# Side-chain swaps in a minibinder against methylated-DNA--protein-cysteine methyltransferase

The target was methylated-DNA--protein-cysteine methyltransferase from Bacillota.

Target sequence: MNKTFYYETKIGKIGITEDGKAITNIYFGESPSKDINLIETPLLKEAYKQLQEYFHGKRKTFQLPLAPKGTDFQQKVWEALRKIPYGSTCSYKDVAIKIGNINACRAVGMANNRNPIPIIIPCHRVIGTNGKLVGYGGGLKIKEMLLKIENKD

Starting binder sequence: MSKLEKRLKKLEEFLYKNYSKEELIEQLEFLRNIVGEDEVDYESMSKEELAEEVVKYFKDFAEENKDIKDILEKKEGQEVIEKIKKILNQ

Computed backbone of the complex, before any changes:
């Protein structure tokens, strides 16, 4: 049974879900699932701790077990996202090239939008070809906030 | 022409006949935002071009999404639109 807990953060309320072994989801706001088991586990506490360190500019990488659910293609995209360094951005085309299919930009965009563990899998680091902020499952405001955290002066 | 290409052409004709230009633009704005593409001046495009573009999004998605490919191969008309949008809204 998946376990979920909610946390207040500087970017708003988030939900974090784990499957007994690994983090599977982060939600901005309420989880859409009706069948949630509201239990704060040691893994969820650790995930929240690392996220707080990230939000306060004290953490650039995460040391958490992750188990995002998805197709083989989605997994390839999400793994490529994890390689985008803190404070860097790239285009949807750059990601398509990295996974070996330059013609897959639209499919990459869809997979990026469907990322079940945002922030930790850094889908916010993918931006439009002209540097504009486009499409983000948690909303463009949250994407701006995450990028500002990473681009401090 | 492949079996899938014939079905995509039929879907294109369905969209042209059953959707207004405004409705096609609404679909394209939704699809563009899902994939993170830049703004497009859809008003300058013909209705035929708009219907073609919707189908091109679905074809591009199907290259890497088996559920979408299955829908395109097995469903027709409005059911295709409804089922793909359900996947995209999950």
């Amino acid at each position: 049974m998946n376990k979920t807990f909610y946390y207040e953060t500087k970017i708003g309320k988030i939900g974090i879900t784990e499957d007994g072994k690994a983090i599977t989801n982060i939600y901005f706001g309420e989880s859409p699932s009706k069948d949630i088991n509201l239990i704060e586990t040691p893994l969820l506490k650790e995930a929240y701790k690392q996220l707080q360190e990230y939000f306060h500019g004290k953490r650039k990488t995460f040391q958490l077990p992750l188990a995002p659910k998805g197709t083989d293609f989605q997994q390839k995209v999400w793994e490529a996202l994890r390689k985008i360094p803190y404070g860097s951005t790239c285009s949807y085309k750059d990601v398509a090239i990295k996974i070996g299919n330059i013609n897959a930009c639209r499919a990459v965009g869809m997979a990026n939008n469907r990322n079940p563990i945002p922030i930790i899998i850094p889908c916010h680091r993918v931006i439009g070809t002209n540097g504009k902020l486009v499409g983000y499952g948690g909303g463009l405001k949250i994407k701006e906030m995450l990028l500002k955290i990473e681009n401090k002066d | 022409m492949s079996k899938l290409e014939k079905r995509l052409k039929k879907l294109e004709e369905f969209l042209y006949k059953n959707y207004s230009k405004e409705e096609l633009i609404e679909q394209l704005e939704f699809l563009r935002n899902i994939v993170g593409e830049d703004e497009v001046d859809y008003e300058s495009m013909s209705k035929e071009e708009l219907a073609e573009e919707v189908v091109k999004y679905f074809k591009d998605f199907a290259e890497e999404n088996k559920d979408i490919k299955d829908i395109l191969e097995k469903k027709e008309g409005q059911e295709v639109i409804e089922k793909i949008k359900k996947i995209l809204n999950q």

All structures were modeled, and the binding effects estimated from them were never tested experimentally.

## 1. E37→Y

Binder loop residue E37, which lay against target R106 and formed a salt bridge with it, became tyrosine. The binder bearing E37→Y was predicted to engage the target far less tightly than the parent sequence, here the starting design. No reliable bound arrangement emerged, probably because a bulky, neutral ring could not replace the carboxylate paired with the arginine.

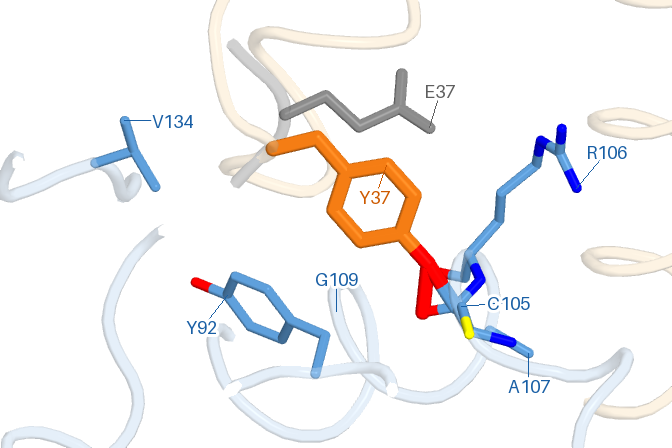
E37→Y near target Y92, R106 and V134, with the old side chain gray, the new one orange and target residues blue. The close-ups each come from a single predicted structure, whose polar contacts are dashed; only those that persist from model to model count as bonds in the text.

## 2. G36→L/Y57→Q

This variant changed binder loop residue G36, which grazed target Y92 and V134, and helix 3 residue Y57, which rested on target R106. Here G36→L/Y57→Q sharply lowered predicted binding. The binder could not be placed with confidence. Leucine may have crowded the loop, or glutamine may have been a poor substitute for the ring, but the effects were not separated.

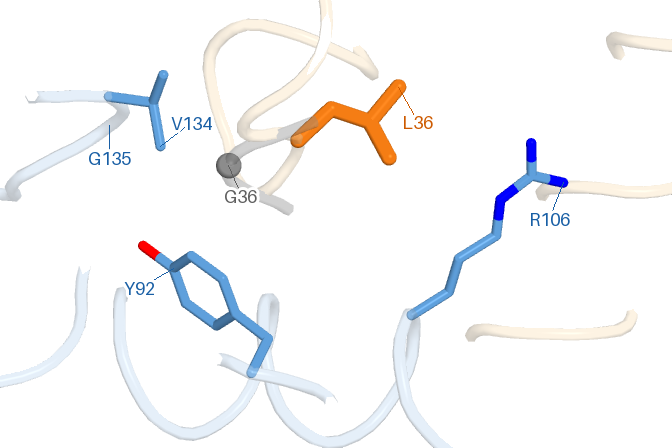
G36→L overlaid on the parent's pose, near target Y92, R106, V134 and G135.

## 3. N89→Y

Binder N89, in helix 5, only brushed target R114. N89→Y seemed to leave predicted affinity about intact. The tyrosine found no lasting partner, suggesting a peripheral position, and binder N65 lost its contact with target M110. The swap was not kept.

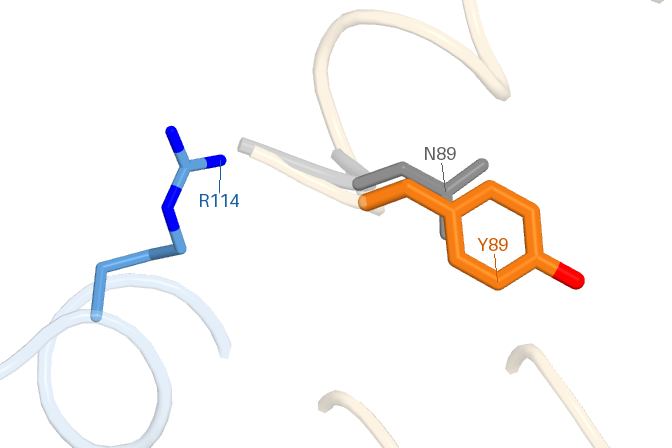
N89→Y shown with target R114.

## 4. E37→Y/E64→R

Binder E37, the salt-bridge partner of target R106, was swapped together with helix 3 residue E64, which leaned on target F73 and A107. The bottom line on E37→Y/E64→R was much poorer predicted binding. There was no trustworthy complex to inspect. E37→Y alone had been similarly damaging, so the part played by E64→R could not be read from this variant.

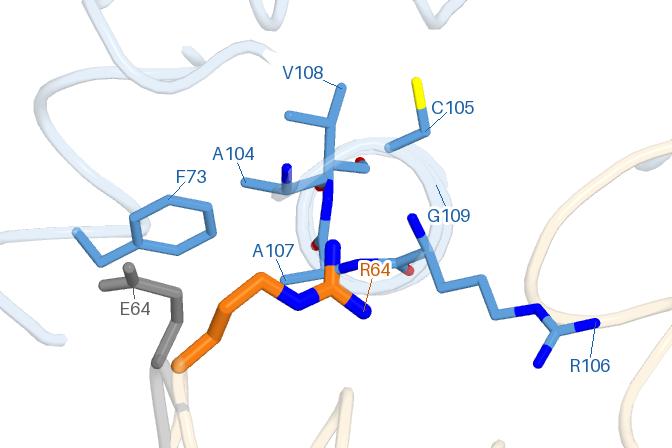
E64→R overlaid on the parent's pose, near target F73, A104, R106 and A107.

## 5. Y57→F/E64→Y

Both swaps fell in binder helix 3, where Y57 touched target R106 and E64 touched target F73 and A107. The predicted effect of Y57→F/E64→Y on binding, judged against the parent sequence, was an improvement.

Binder F57 kept the arginine contact without a hydroxyl. Binder Y64 covered target F73, A104 and A107 and hydrogen-bonded to target N101. An aromatic ring plausibly suited this largely nonpolar patch better than a carboxylate, although neither swap was tested alone. Both entered the parent sequence.

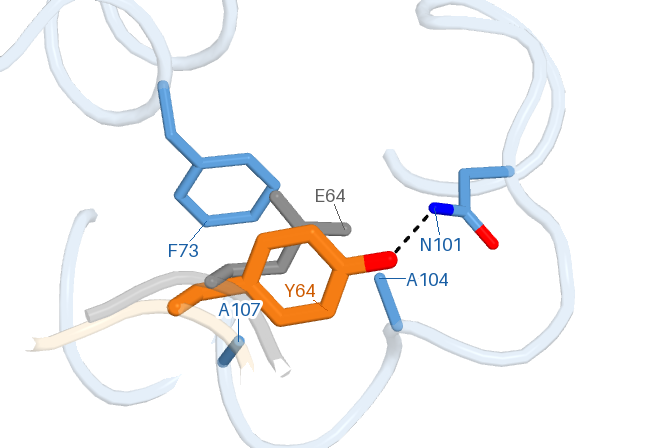
E64→Y among target F73, N101, A104 and A107.

## 6. Y64→R

Arginine replaced the new binder Y64, which contacted target F73, A104 and A107 and hydrogen-bonded to target N101. Much weaker binding was computed for Y64→R. Modeling gave no dependable placement. A flexible, charged side chain probably matched the nonpolar patch poorly, and nearby target R106 may have repelled it.

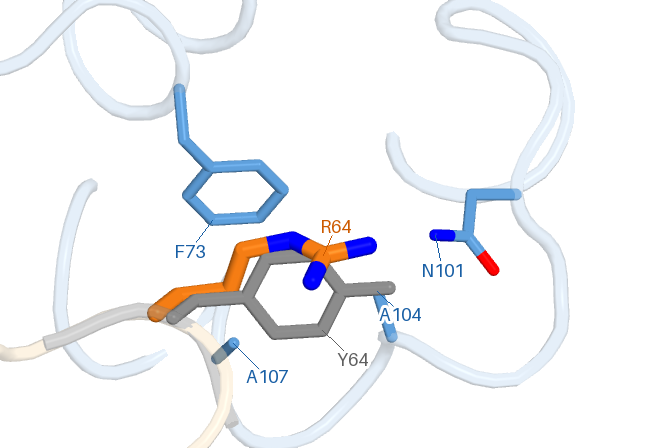
Y64→R among target F73, N101, A104 and A107.

## 7. G36→D

Binder loop residue G36 made only glancing contact with target Y92, G128 and V134. The binder bearing G36→D was predicted to engage the target less tightly than the parent sequence did.

Yet the aspartate hydrogen-bonded to target Y92, lay against that residue and target V134, and formed a salt bridge with target K143. These gains did not explain the result. Perhaps the loop needed glycine's backbone freedom, or partly burying a charge cost more than the new bonds repaid.

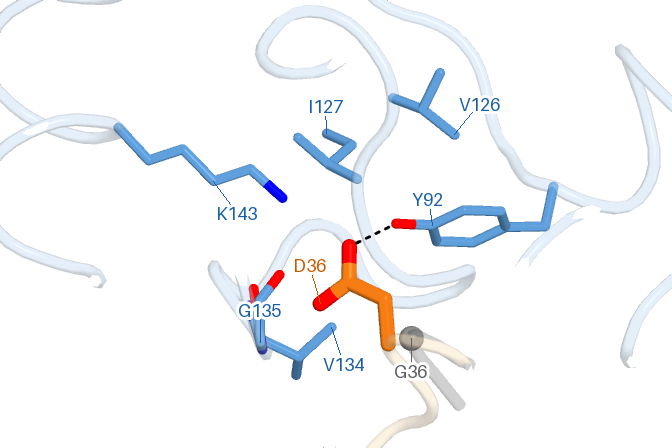
G36→D near target Y92, V134, G135 and K143.

## 8. G36→D/D60→E

Binder G36, lightly touching target Y92, G128 and V134, was changed along with helix 3 residue D60, which sat against target R106 in a salt bridge. Here G36→D/D60→E lowered modeled binding.

Binder D36 again bonded to target Y92 and K143, while binder E60 kept the salt bridge but lost the close packing. Binder N65 and I68 lost touch with target M110, and binder K56 no longer sat near target R106. G36→D alone could have accounted for the decline, leaving the effect of D60→E unclear.

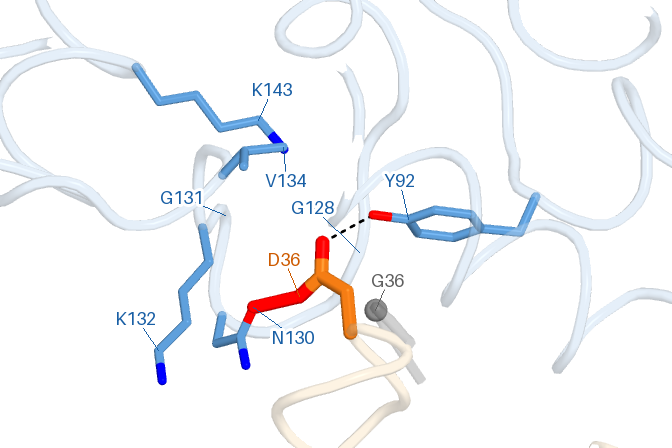
G36→D near target Y92, G128, V134 and K143.

## 9. E37→D

This swap removed a methylene from binder E37, which both packed and paired with target R106. In the models, E37→D seemed to diminish affinity. The salt bridge survived but the packing did not, suggesting that glutamate's reach mattered as well as its charge.

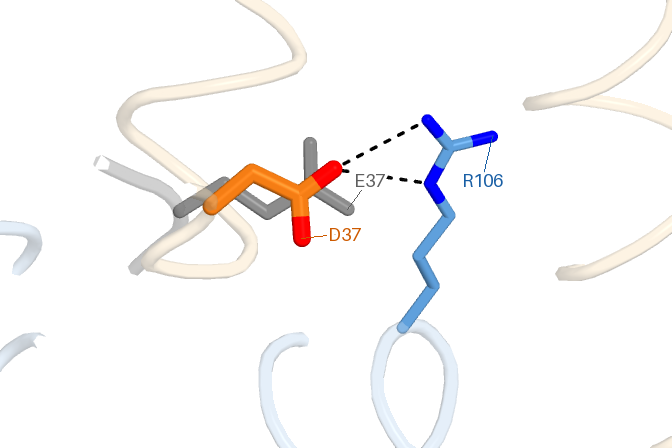
E37→D beside target R106.

## 10. F57→P

Proline replaced binder F57, whose ring extended from helix 3 onto target R106. The computed verdict on F57→P was far poorer binding. No convincing binding mode was found. Proline lacks a backbone amide hydrogen, so it probably distorted this interface helix besides removing the aromatic contact.

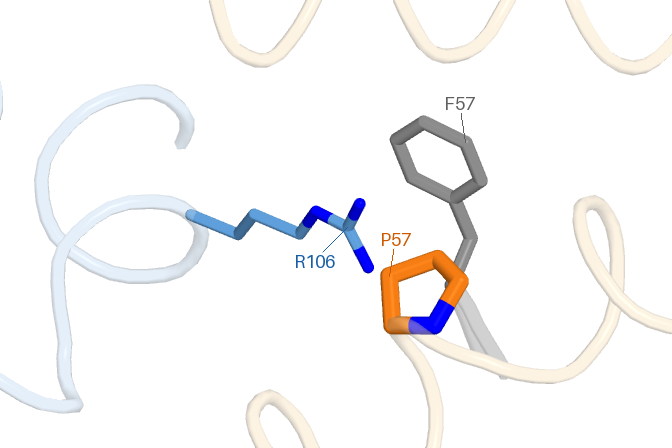
F57→P beside target R106.

## 11. V35→L

Binder V35, in helix 2, nestled against target R106 and G109. Judged against the parent sequence, the predicted effect of V35→L was a large reduction in binding. The binder's position became uncertain. Both side chains are hydrophobic, so shape was the likelier problem: the longer leucine may not have fitted so close to the target helix.

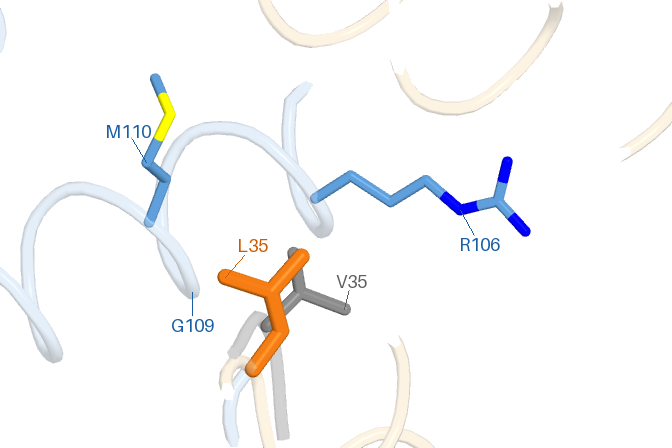
V35→L overlaid on the parent's pose, near target R106, G109 and M110.

## 12. E37→R

This swap reversed the charge of binder E37, the loop's acidic partner for target R106. The calculation for E37→R gave much weaker binding. It yielded no credible complex, consistent with a salt bridge giving way to repulsion between arginines.

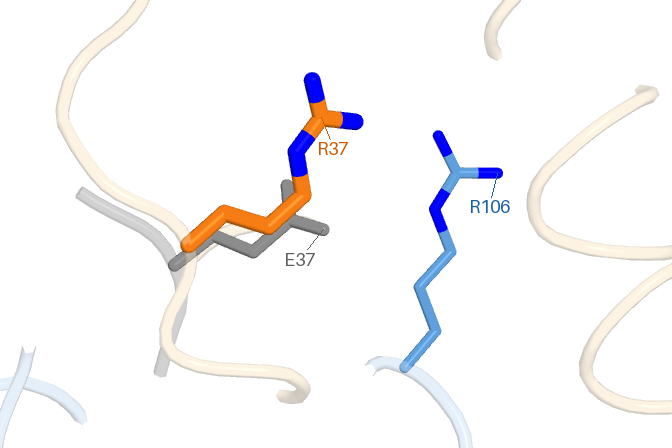
E37→R beside target R106.

## 13. F61→L

Binder F61, in helix 3, pressed against target R106 and M110. The binder bearing F61→L was predicted to engage the target far more tightly than the parent sequence did.

Leucine kept the same partners. Elsewhere, binder D38 gained contact with target G128, and binder N65 loosened from target M110. These modest changes did not explain so large a gain, though the smaller side chain may have let the surfaces settle together more closely. The swap was carried forward.

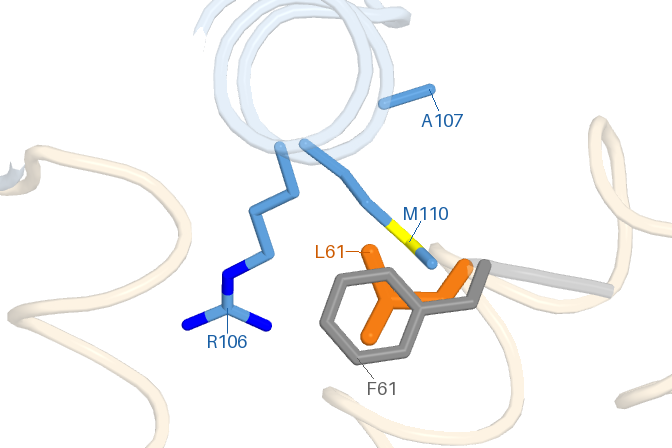
F61→L near target R106, A107 and M110.

## 14. G36→D

In the updated parent sequence, binder G36 skimmed target Y92, V134 and G135. Here G36→D lowered predicted binding again. The aspartate hydrogen-bonded to target Y92 and lay against it and target G135, this time without the salt bridge. The repeated loss despite added contacts suggested that this loop position preferred a small, flexible residue.

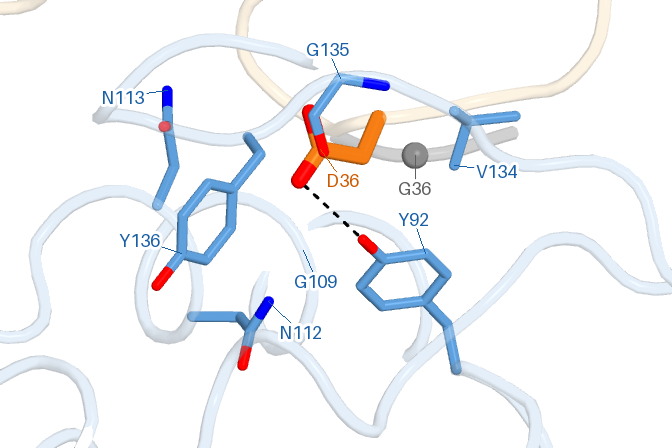
G36→D near target Y92, V134, G135 and Y136.

## 15. N65→Y

Binder N65, in the loop after helix 3, had only a marginal contact with target M110. N65→Y seemed to enhance modeled affinity.

The tyrosine settled against target F73, Q74, A107 and M110 and hydrogen-bonded to the backbone of target A107 and A111. Its ring probably filled space that asparagine had left open, with the hydroxyl anchoring it to the main chain. The swap joined the parent sequence.

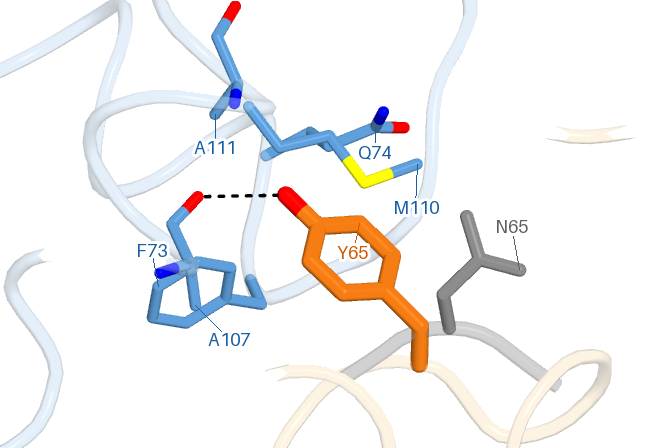
N65→Y among target F73, Q74, A107, M110 and A111.

## 16. L61→K

Lysine replaced binder L61, which lay against target R106 and M110. The bottom line on L61→K was much poorer computed binding. No well-defined complex resulted. The swap likely forced a positive charge into a hydrophobic contact, next to an already positive arginine.

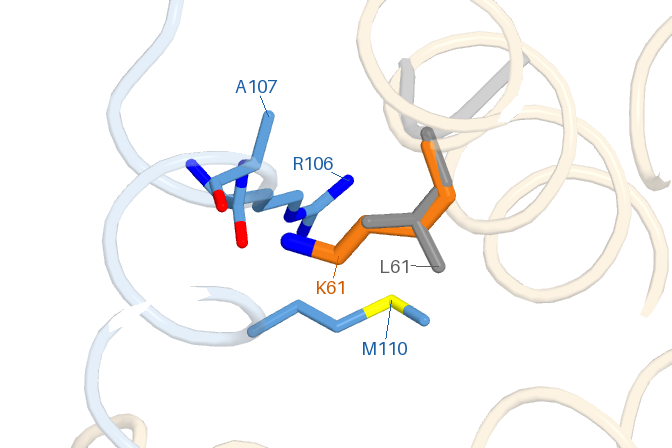
L61→K overlaid on the parent's pose, near target R106, A107 and M110.

## 17. E37→K/L88→A

This variant altered binder E37, paired with target R106, and helix 5 residue L88, which rested on target M110. Relative to the parent sequence, the expected effect of E37→K/L88→A on binding was a steep reduction.

Binder K37 still lay along the arginine but brought a like charge close to it, and binder A88 scarcely reached the methionine. Repulsion would fit the earlier results at position 37, but lost hydrophobic contact could also have contributed.

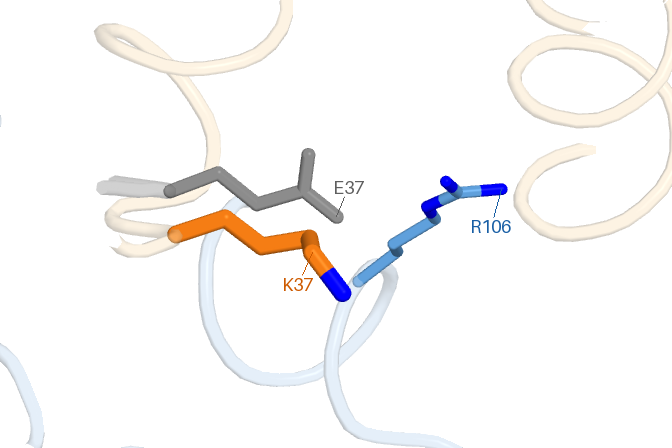
E37→K beside target R106.

## 18. D60→G

Binder D60, in helix 3, lay against target R106 and formed a salt bridge with it. Weaker binding was computed for D60→G. Glycine made no persistent target contact, and binder K56 was no longer near the arginine. Any relief from that repulsion was apparently outweighed by the lost salt bridge, and perhaps by a less stable helix.

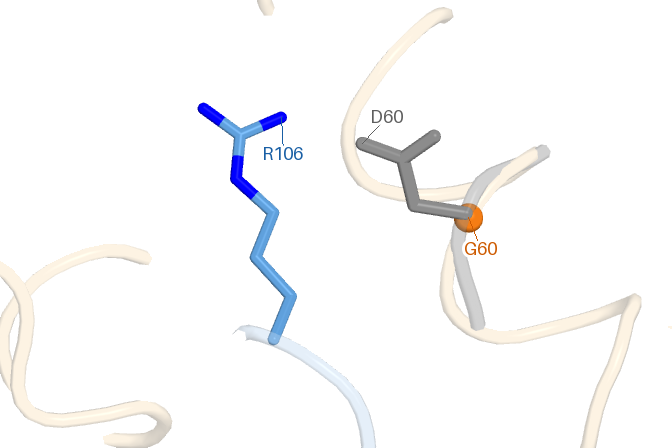
D60→G beside target R106.

## The resulting design

The best design carried Y57→F/F61→L/E64→Y/N65→Y. It was predicted to bind far better than the starting design, and its interface was modeled with confidence.

Final binder sequence: MSKLEKRLKKLEEFLYKNYSKEELIEQLEFLRNIVGEDEVDYESMSKEELAEEVVKFFKDLAEYYKDIKDILEKKEGQEVIEKIKKILNQ

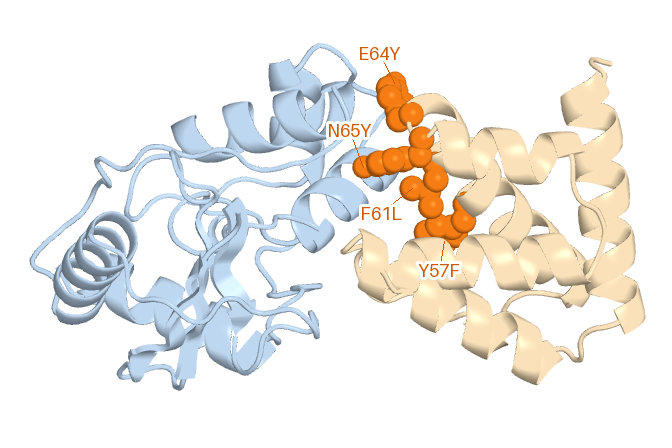
The final complex, with the target pale blue, the binder pale orange and side chains that differ from the start as orange spheres.

## What the predictions favored

The interface centered on target R106. Binder E37, E53 and D60 formed salt bridges with it, while binder V35, F57 and L61 supplied nonpolar packing. At binder position 37, the predictions favored both the charge and the length of glutamate, and at position 60 they preferred aspartate to glycine. Hydrophobic fit appeared to matter more than bulk: valine outperformed leucine at 35, and leucine outperformed phenylalanine at 61.

The neighboring patch of target F73, A104, A107 and M110 favored aromatic side chains able to form hydrogen bonds. Tyrosine at binder position 65 helped as a single swap, whereas tyrosine at 64 arrived together with F57. Binder I68 and L88 added hydrophobic contact with target M110.

The predictions argued against positive charge at binder positions 37, 61 and 64, tyrosine at 37, and proline at 57. They also favored leaving binder G36 as glycine, since aspartate there added contacts yet consistently weakened computed binding.